Side chains at a nanobody interface with a clostridial MazG-like protein

A lysine on one of the target's helices stood out at this site, with the starting nanobody's CDR3 gathered around its long side chain. The target was a MazG-like family protein from Clostridium, possibly a single domain of it, and the binder was a VHH of 118 residues. Every structure and every effect on binding described here was computed, and none was measured.

Target sequence: MENNQDLKIMVDDIEMLLDGILLSGVSVTLGGTLREVNRLAVSCDKFGLKEGASMLFKLEEALKMKRHSLNFDLDEVVKILAVLGSYVSLIKDKMKKL

Starting nanobody sequence: QVQLQESGGGLVQAGGSLRLSCAGSGRTISNFFAAWFRQAPGKEREFVSSIISNGGRIVYRDSVKGRFTIARDNAANAVYLQMNSLKPEDTAVYYCAALDIEKFELYWGQGTQVTVSS

Folding the sequences together gives this model.
């Protein structure tokens, strides 16, 4: 079982990732960003955070479409970022009460 | 089923202030993710600021930190963007976006023009 410190680090990393994608205007996606999305999706899964993992995998797929010059869906990415942000905030609130 | 209407834009001299409002109708948006985006001519729509439904996390684009403040007024069913120390590069159409997290539905307003003269 992962300890509270490992969970906190993962949640902080997700939050930084989401902010970075949003602030870049969702128009600039680097290979490092895609690797970090995947890493955090896998980490969420290991922590049993199935909804978080699912959303991060969907985010990875949506951003790959942008990088490959496919039909990029800004609305879909904004939706995923917003839901992940709310999800992370809820987890952080629960962690404060521990 | 939700409509968003921006207001408060206009022409202002550099260094001036404007307050944008995003009023929700049809349903309350008090539990929605809310954000402001802007789009200058010939450019992609870019993120400005956001606030999540539980009031904990506010994000600002670096170029507007310290100058812009996002706020939510649940009684008015509205989200605001206070814009101070305006610069010509802030000139854009500003759009309000709000997401119903439960229905996974994103709504956009029609936009309000902000023009900052030097």
């Amino acid at each position: 079982m992962e300890n509270n410190q490992d969970l906190k680090i993962m949640v902080d990393d997700i939050e930084m990732l989401l902010d970075g994608i949003l602030l870049s205007g969702v128009s600039v996606t680097l290979g490092g960003t895609l690797r970090e999305v995947n890493r955090l999706a896998v980490s969420c899964d290991k922590f049993g955070l199935k909804e978080g993992a699912s959303m991060l995998f969907k985010l990875e797929e949506a951003l790959k479409m942008k990088r490959h010059s496919l039909n990029f869906d800004l609305d879909e990415v904004v939706k995923i970022l917003a839901v992940l942000g709310s999800y992370v905030s809820l987890i952080k609130d629960k962690m404060k009460k521990l | 089923q939700v409509q968003l209407q921006e207001s408060g834009g206009g022409l202002v001299q550099a260094g001036g202030s404007l307050r944008l409002s995003c009023a929700g109708s049809g349903r309350t948006i008090s539990n929605f993710f809310a954000a402001w985006f802007r789009q200058a001519p010939g450019k992609e729509r870019e993120f400005v600021s956001s606030i999540i439904s539980n009031g904990g996390r506010i994000v600002y684009r670096d170029s507007v930190k310290g100058r812009f403040t996002i706020a939510r007024d649940n009684a008015a069913n509205a989200v605001y963007l206070q814009m101070n120390s305006l610069k010509p590069e802030d000139t854009a159409v500003y759009y309000c976006a709000a997401l119903d997290i439960e229905k996974f539905e994103l709504y956009w307003g029609q936009g309000t023009q902000v023009t900052v003269s030097s």

Numbering runs sequentially along each chain and follows no antibody scheme. The lysine was target K79, on a helical stretch that also presented D75, V78, A82 and V83. Elsewhere, the nanobody's CDR2 reached target E15, D19 and S89, and its framework lay against target L22 and L23. Each mutant carried one swap in the nanobody and was compared with the reference, the best design up to that point.

V59H changed a CDR2 valine that only grazed target D19 and L23. The mutant was about as good a predicted binder as the reference. The histidine hydrogen-bonded to D19 and rested on target L22, while nanobody F47 shifted from target L23 to G25 and nanobody I101 lost target V83. Gains and losses may have cancelled, and the valine stayed.

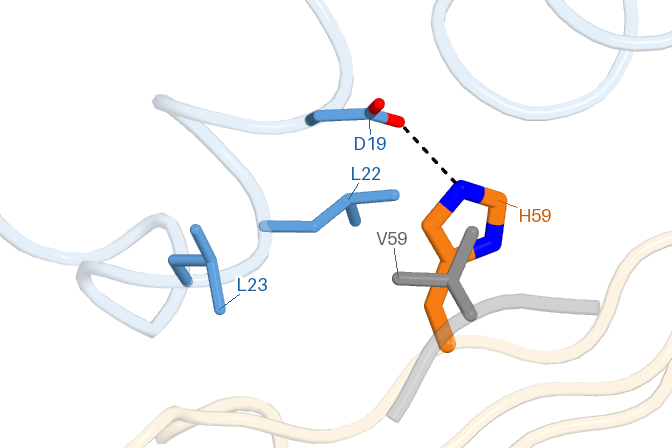
V59H beside target D19, L22 and L23, with the old side chain in gray, the new one in orange and target residues in blue. Each close-up shows one of several predicted models, with close polar atoms joined by dashes; only those that persist from model to model count as bonds in the text.

L106Y replaced a CDR3 leucine that lay against target D75, V78 and K79. This made a far poorer predicted binder. The complex could not be modelled with confidence, so there were no new contacts to read. A rigid phenol ring may have been too bulky for the space the leucine filled.

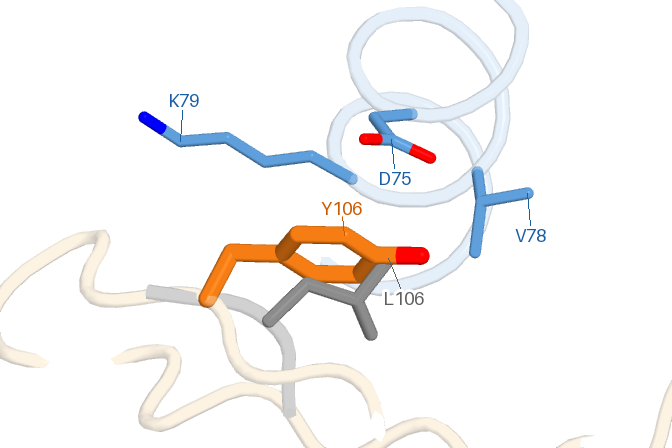
L106Y with target D75, V78 and K79.

In CDR1, F33L swapped out a phenylalanine that covered target A82. The result was a much poorer predicted binder, with no reliable placement on the target. An alanine leaves a low spot on a helix surface, and leucine probably covered it less well than a broad, flat ring.

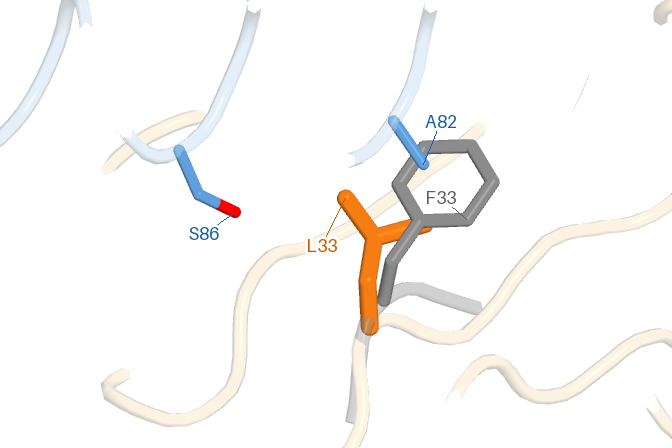
F33L near target A82 and S86.

F33I put isoleucine in place of the same ring over target A82. It too was a far poorer predicted binder, and its position on the target was uncertain. Leucine and isoleucine are both hydrophobic, which suggested that the size or shape of the ring mattered as well as its nonpolar character.

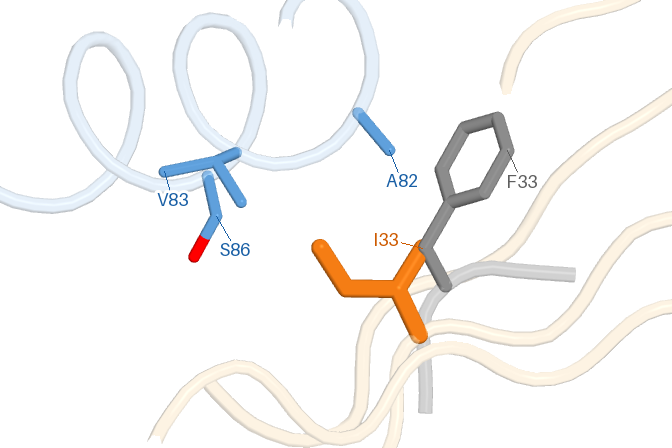
F33I alongside target A82, V83 and S86.

L106M exchanged the leucine touching target D75, V78 and K79 for an unbranched side chain of similar volume. The mutant was a poorer predicted binder. Methionine held on to V78 and K79 but lost D75, and a new contact between nanobody F104 and target E76 did not compensate. Leucine's forked tip seemed to fit this spot more fully than a flexible chain.

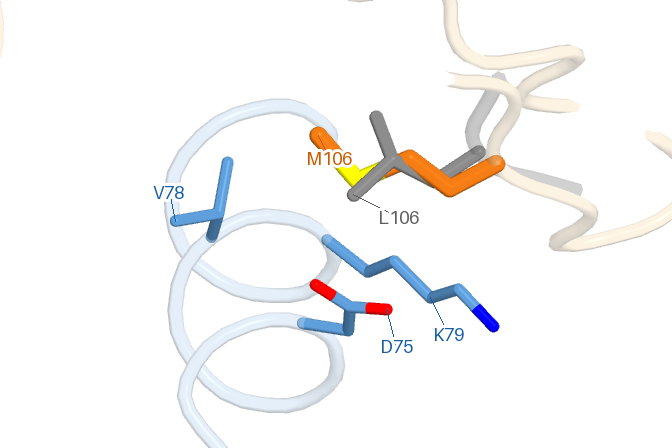
L106M against target D75, V78 and K79.

With L106W, the leucine's place against target D75, V78 and K79 went to tryptophan. A far poorer predicted binder resulted, for which no trustworthy complex emerged. As with tyrosine, crowding against the helix was a plausible cause.

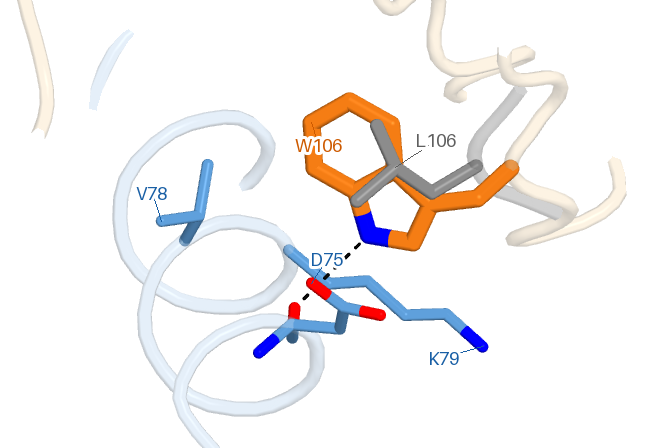
L106W and the target residues D75, V78 and K79.

N54G removed a CDR2 side chain that hydrogen-bonded to target S89. As a predicted binder, the mutant was level with the reference. Glycine made no lasting contact with the target, although framework R45 picked up target L74. The hydrogen bond was probably worth little, as is common where water can supply the same partners. The asparagine was retained.

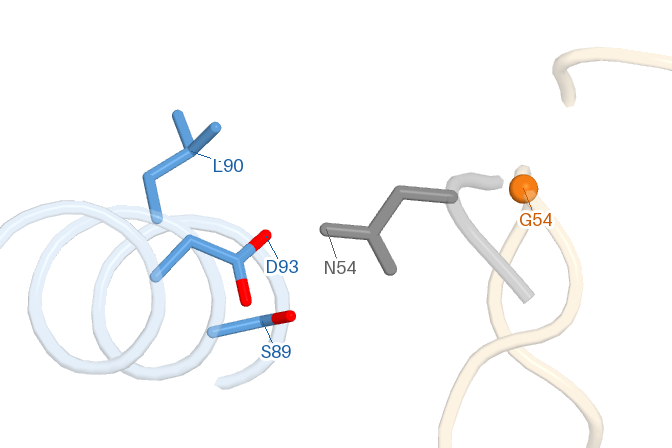
N54G near target S89, L90 and D93.

V59S put a small polar residue where the valine brushed target D19 and L23. This was neither a better nor a poorer predicted binder. Serine made only glancing contact with target D19 and L22, amid minor rearrangements of other nanobody residues. With valine, histidine and serine all comparable, position 59 appeared tolerant, and the reference was unchanged.

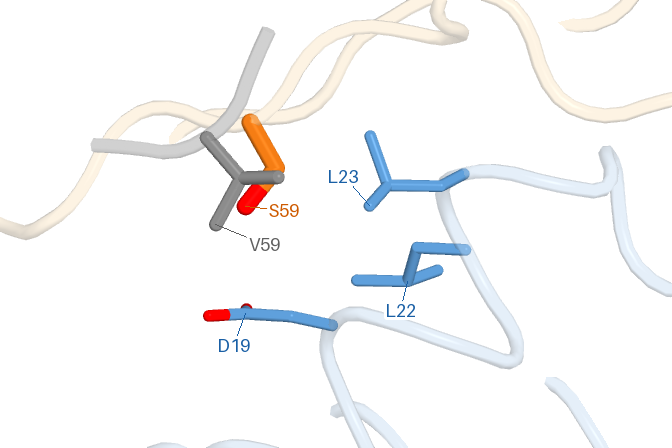
V59S beside target D19, L22 and L23.

L106F introduced a plain benzene ring in place of the leucine on target D75, V78 and K79. The mutant proved a much poorer predicted binder and had no dependable modelled complex. Phenylalanine lacks the polar groups of tyrosine and tryptophan, so their shared bulk and rigidity were the likelier problem.

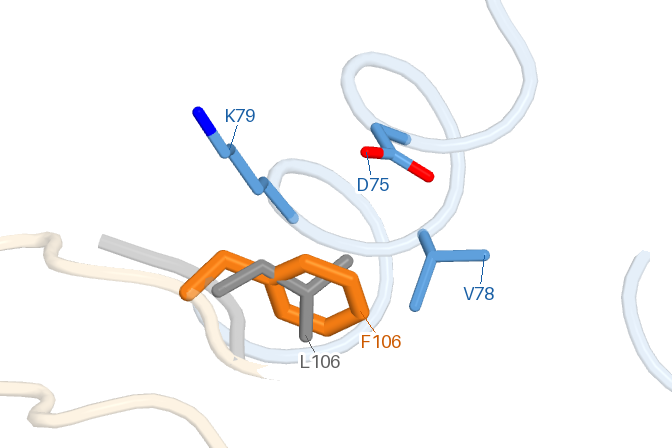
L106F laid onto the earlier design's pose, with target D75, V78 and K79.

R57Q replaced a CDR2 arginine that leaned on target E15 and formed salt bridges with both E15 and D19. The swap gave a poorer predicted binder. Glutamine kept only a hydrogen bond to E15. Shorter and uncharged, it presumably could not match a guanidinium group between acids a helical turn apart.

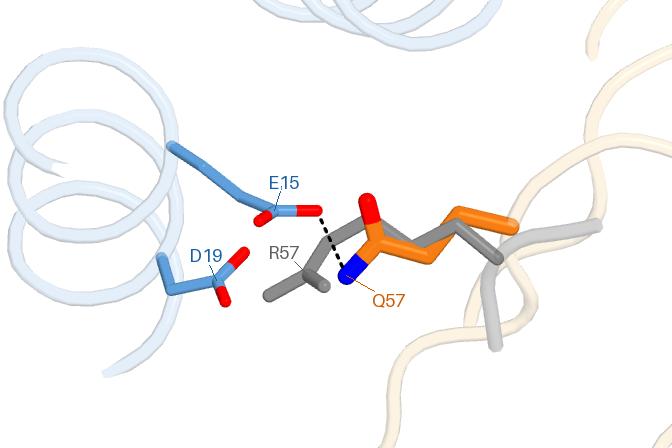
R57Q facing target E15 and D19.

F104Y added a hydroxyl to a CDR3 ring that rested on target K79 and V83, at a position whose backbone hydrogen-bonded to K79. The mutant was a better predicted binder and became the reference. Tyrosine stayed against K79 and V83, reached target M55 and E76, and hydrogen-bonded to E76, though the backbone bond was no longer seen. The gain probably came from keeping the ring while offering a donor to a nearby carboxylate. Nanobody R45 also met target L74, but it had done so in mutants that brought no benefit.

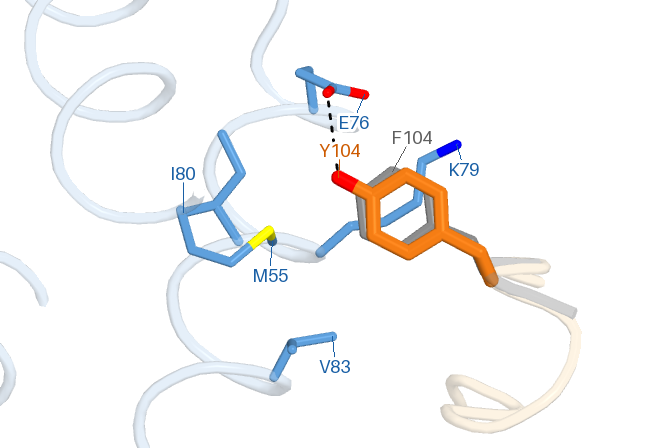
F104Y among target M55, E76, K79, I80 and V83.

On this new reference, F33Y added a hydroxyl to the ring covering target A82. The mutant was an equivalent predicted binder, and the swap was not kept. Tyrosine sat on A82 as phenylalanine had, with no new hydrogen bond to the target. The ring seemed to do the work, while the hydroxyl was merely tolerated.

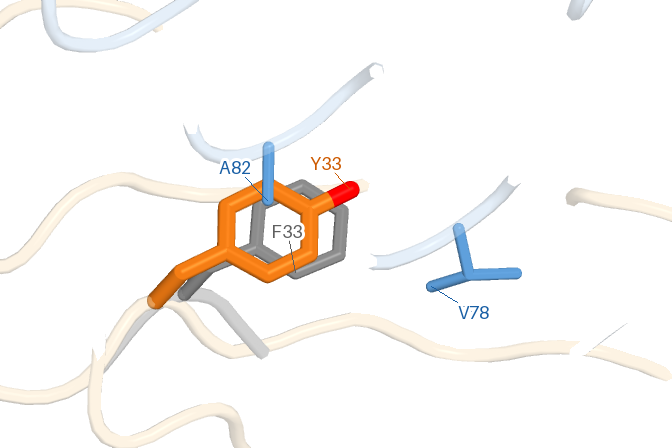
F33Y with target V78 and A82.

L106E placed a negative charge where the leucine met target D75, V78 and K79. It was a far poorer predicted binder, whose arrangement on the target remained unresolved. Although K79 offered a possible salt bridge, glutamate would also have brought a carboxylate close to D75 and taken nonpolar cover from V78. Excess bulk was evidently not the only way to upset this position.

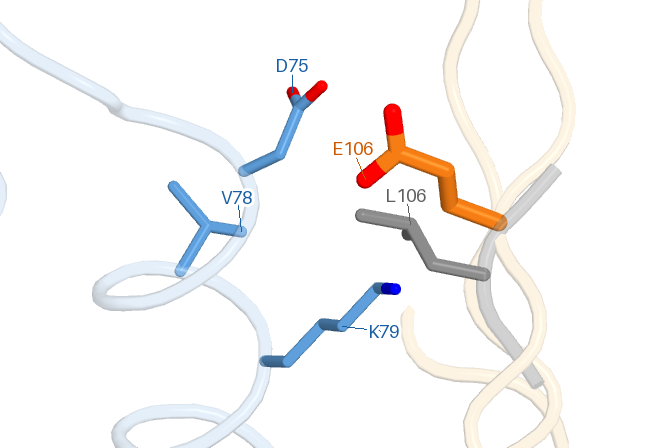
L106E next to target D75, V78 and K79.

Y104D replaced the tyrosine that spanned target M55, E76, K79 and V83 and hydrogen-bonded to E76. The mutant came out a poorer predicted binder. Aspartate formed a salt bridge with K79, and the backbone hydrogen bond to that lysine returned, but the contacts with M55, E76 and V83 disappeared. Pairing with an exposed charge apparently repaid less than the ring and its hydroxyl had provided.

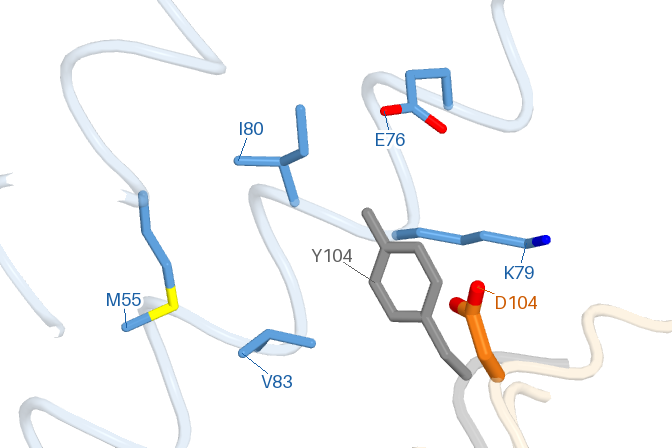
Y104D among target M55, E76, K79, I80 and V83.

L99V shortened a CDR3 leucine that touched target K79. This produced a better predicted binder, and the swap was carried forward with F104Y. Valine kept K79 and also reached target A82, as did nanobody I101. A smaller side chain making wider contact suggested that the leucine had held the loop slightly away from the helix.

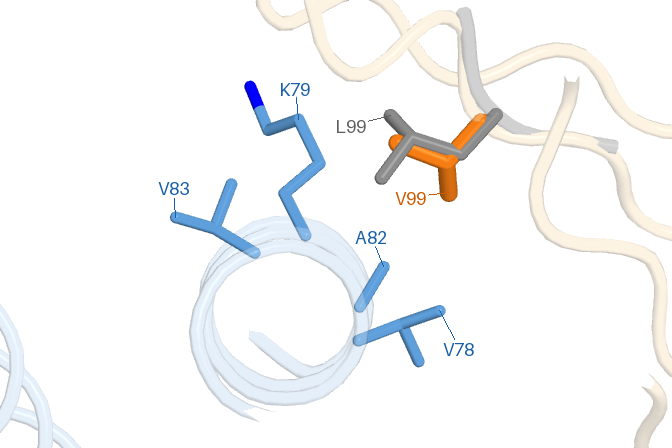
L99V near target V78, K79, A82 and V83.

I52W enlarged a CDR2 isoleucine that scarcely reached target G85 and S89. The mutant was a better predicted binder and took over as the reference. Tryptophan lay across target L22, A82, G85 and S86 and hydrogen-bonded to the backbone of A82. In the framework, F37 gained target L74, and D62 made a backbone-to-backbone hydrogen bond with target L23. Small target residues such as alanine, glycine and serine leave open space and accessible backbone, which the indole ring and its NH seemed well suited to use.

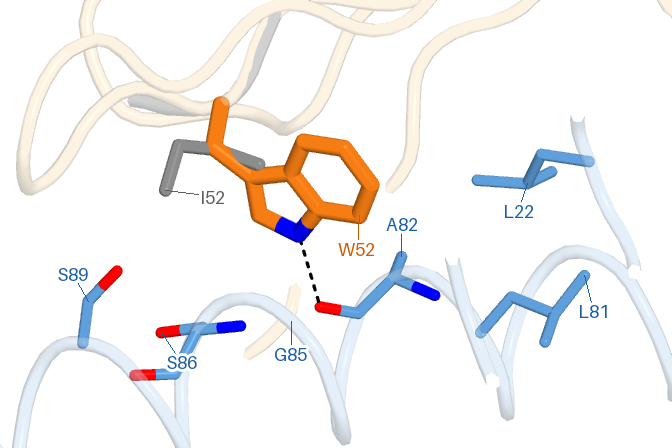
I52W with target L22, L81, A82, G85, S86 and S89.

F33L was then made on the reference carrying W52, again removing the ring from target A82. It was a poorer predicted binder, though the drop was smaller than on the starting design. Leucine still touched A82, and nanobody I101 gained target S86. However, W52 lost its hydrogen bond to the A82 backbone, and nanobody F47 lost both its packing and its backbone bond with target G25. The ring at 33 may therefore have helped seat other parts of the interface.

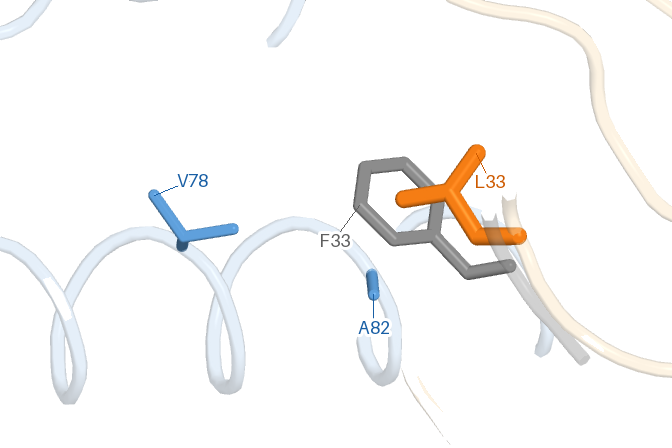
F33L beside target V78 and A82.

F33Y was also made on this reference, altering the same phenylalanine over target A82. Once more it was a comparable predicted binder, and phenylalanine stayed. Tyrosine preserved the A82 contact, consistent with a position that preferred an aromatic ring and was indifferent to the hydroxyl.

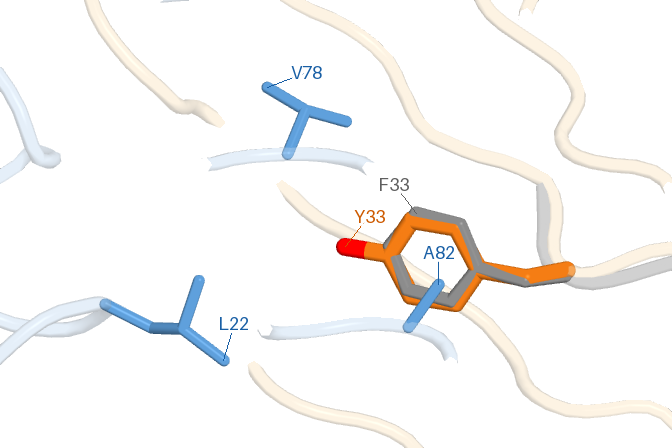
F33Y with target L22, V78 and A82.

The best design overall was I52W+L99V+F104Y. It was a far better predicted binder than the starting nanobody, and its interface was modelled with confidence.

Final nanobody sequence: QVQLQESGGGLVQAGGSLRLSCAGSGRTISNFFAAWFRQAPGKEREFVSSIWSNGGRIVYRDSVKGRFTIARDNAANAVYLQMNSLKPEDTAVYYCAAVDIEKYELYWGQGTQVTVSS

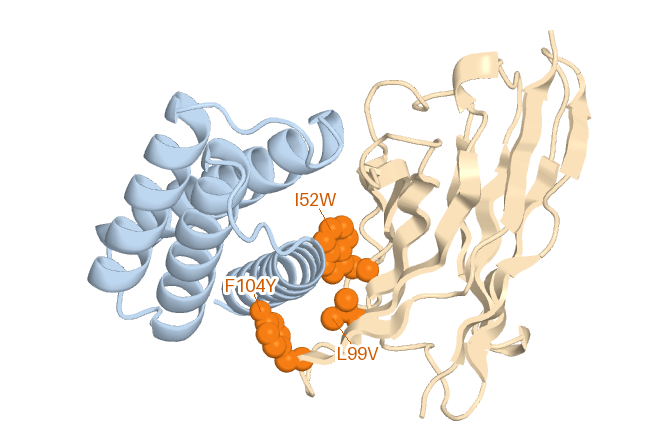
The whole final complex, with the target in pale blue, the nanobody in pale orange and the side chains that differ from the start as orange spheres.

Taken together, the predictions favored close, well-shaped cover of the target helix from D75 to S86. On the nanobody, that meant phenylalanine or tyrosine at 33 over target A82, tryptophan at 52 in the open space by target G85 and S86, and a compact valine at 99 against target K79 and A82. Position 104 did best with tyrosine, which combined packing with a hydrogen bond to target E76, and position 106 with leucine against target D75, V78 and K79. Arginine at 57 suited the target's acidic pair, E15 and D19. Nanobody F37, F47, I101 and W108 also contributed contacts but were never varied, while positions 54 and 59 tolerated the swaps tried.

The predictions argued against aromatic rings, glutamate and, less strongly, methionine at 106, against leucine or isoleucine at 33, and against exchanging the charge at 57 for glutamine. They also discouraged acids at 104 or 106 as partners for target K79. In these models, that lysine was better treated as a surface to pack against than as a charge to pair with.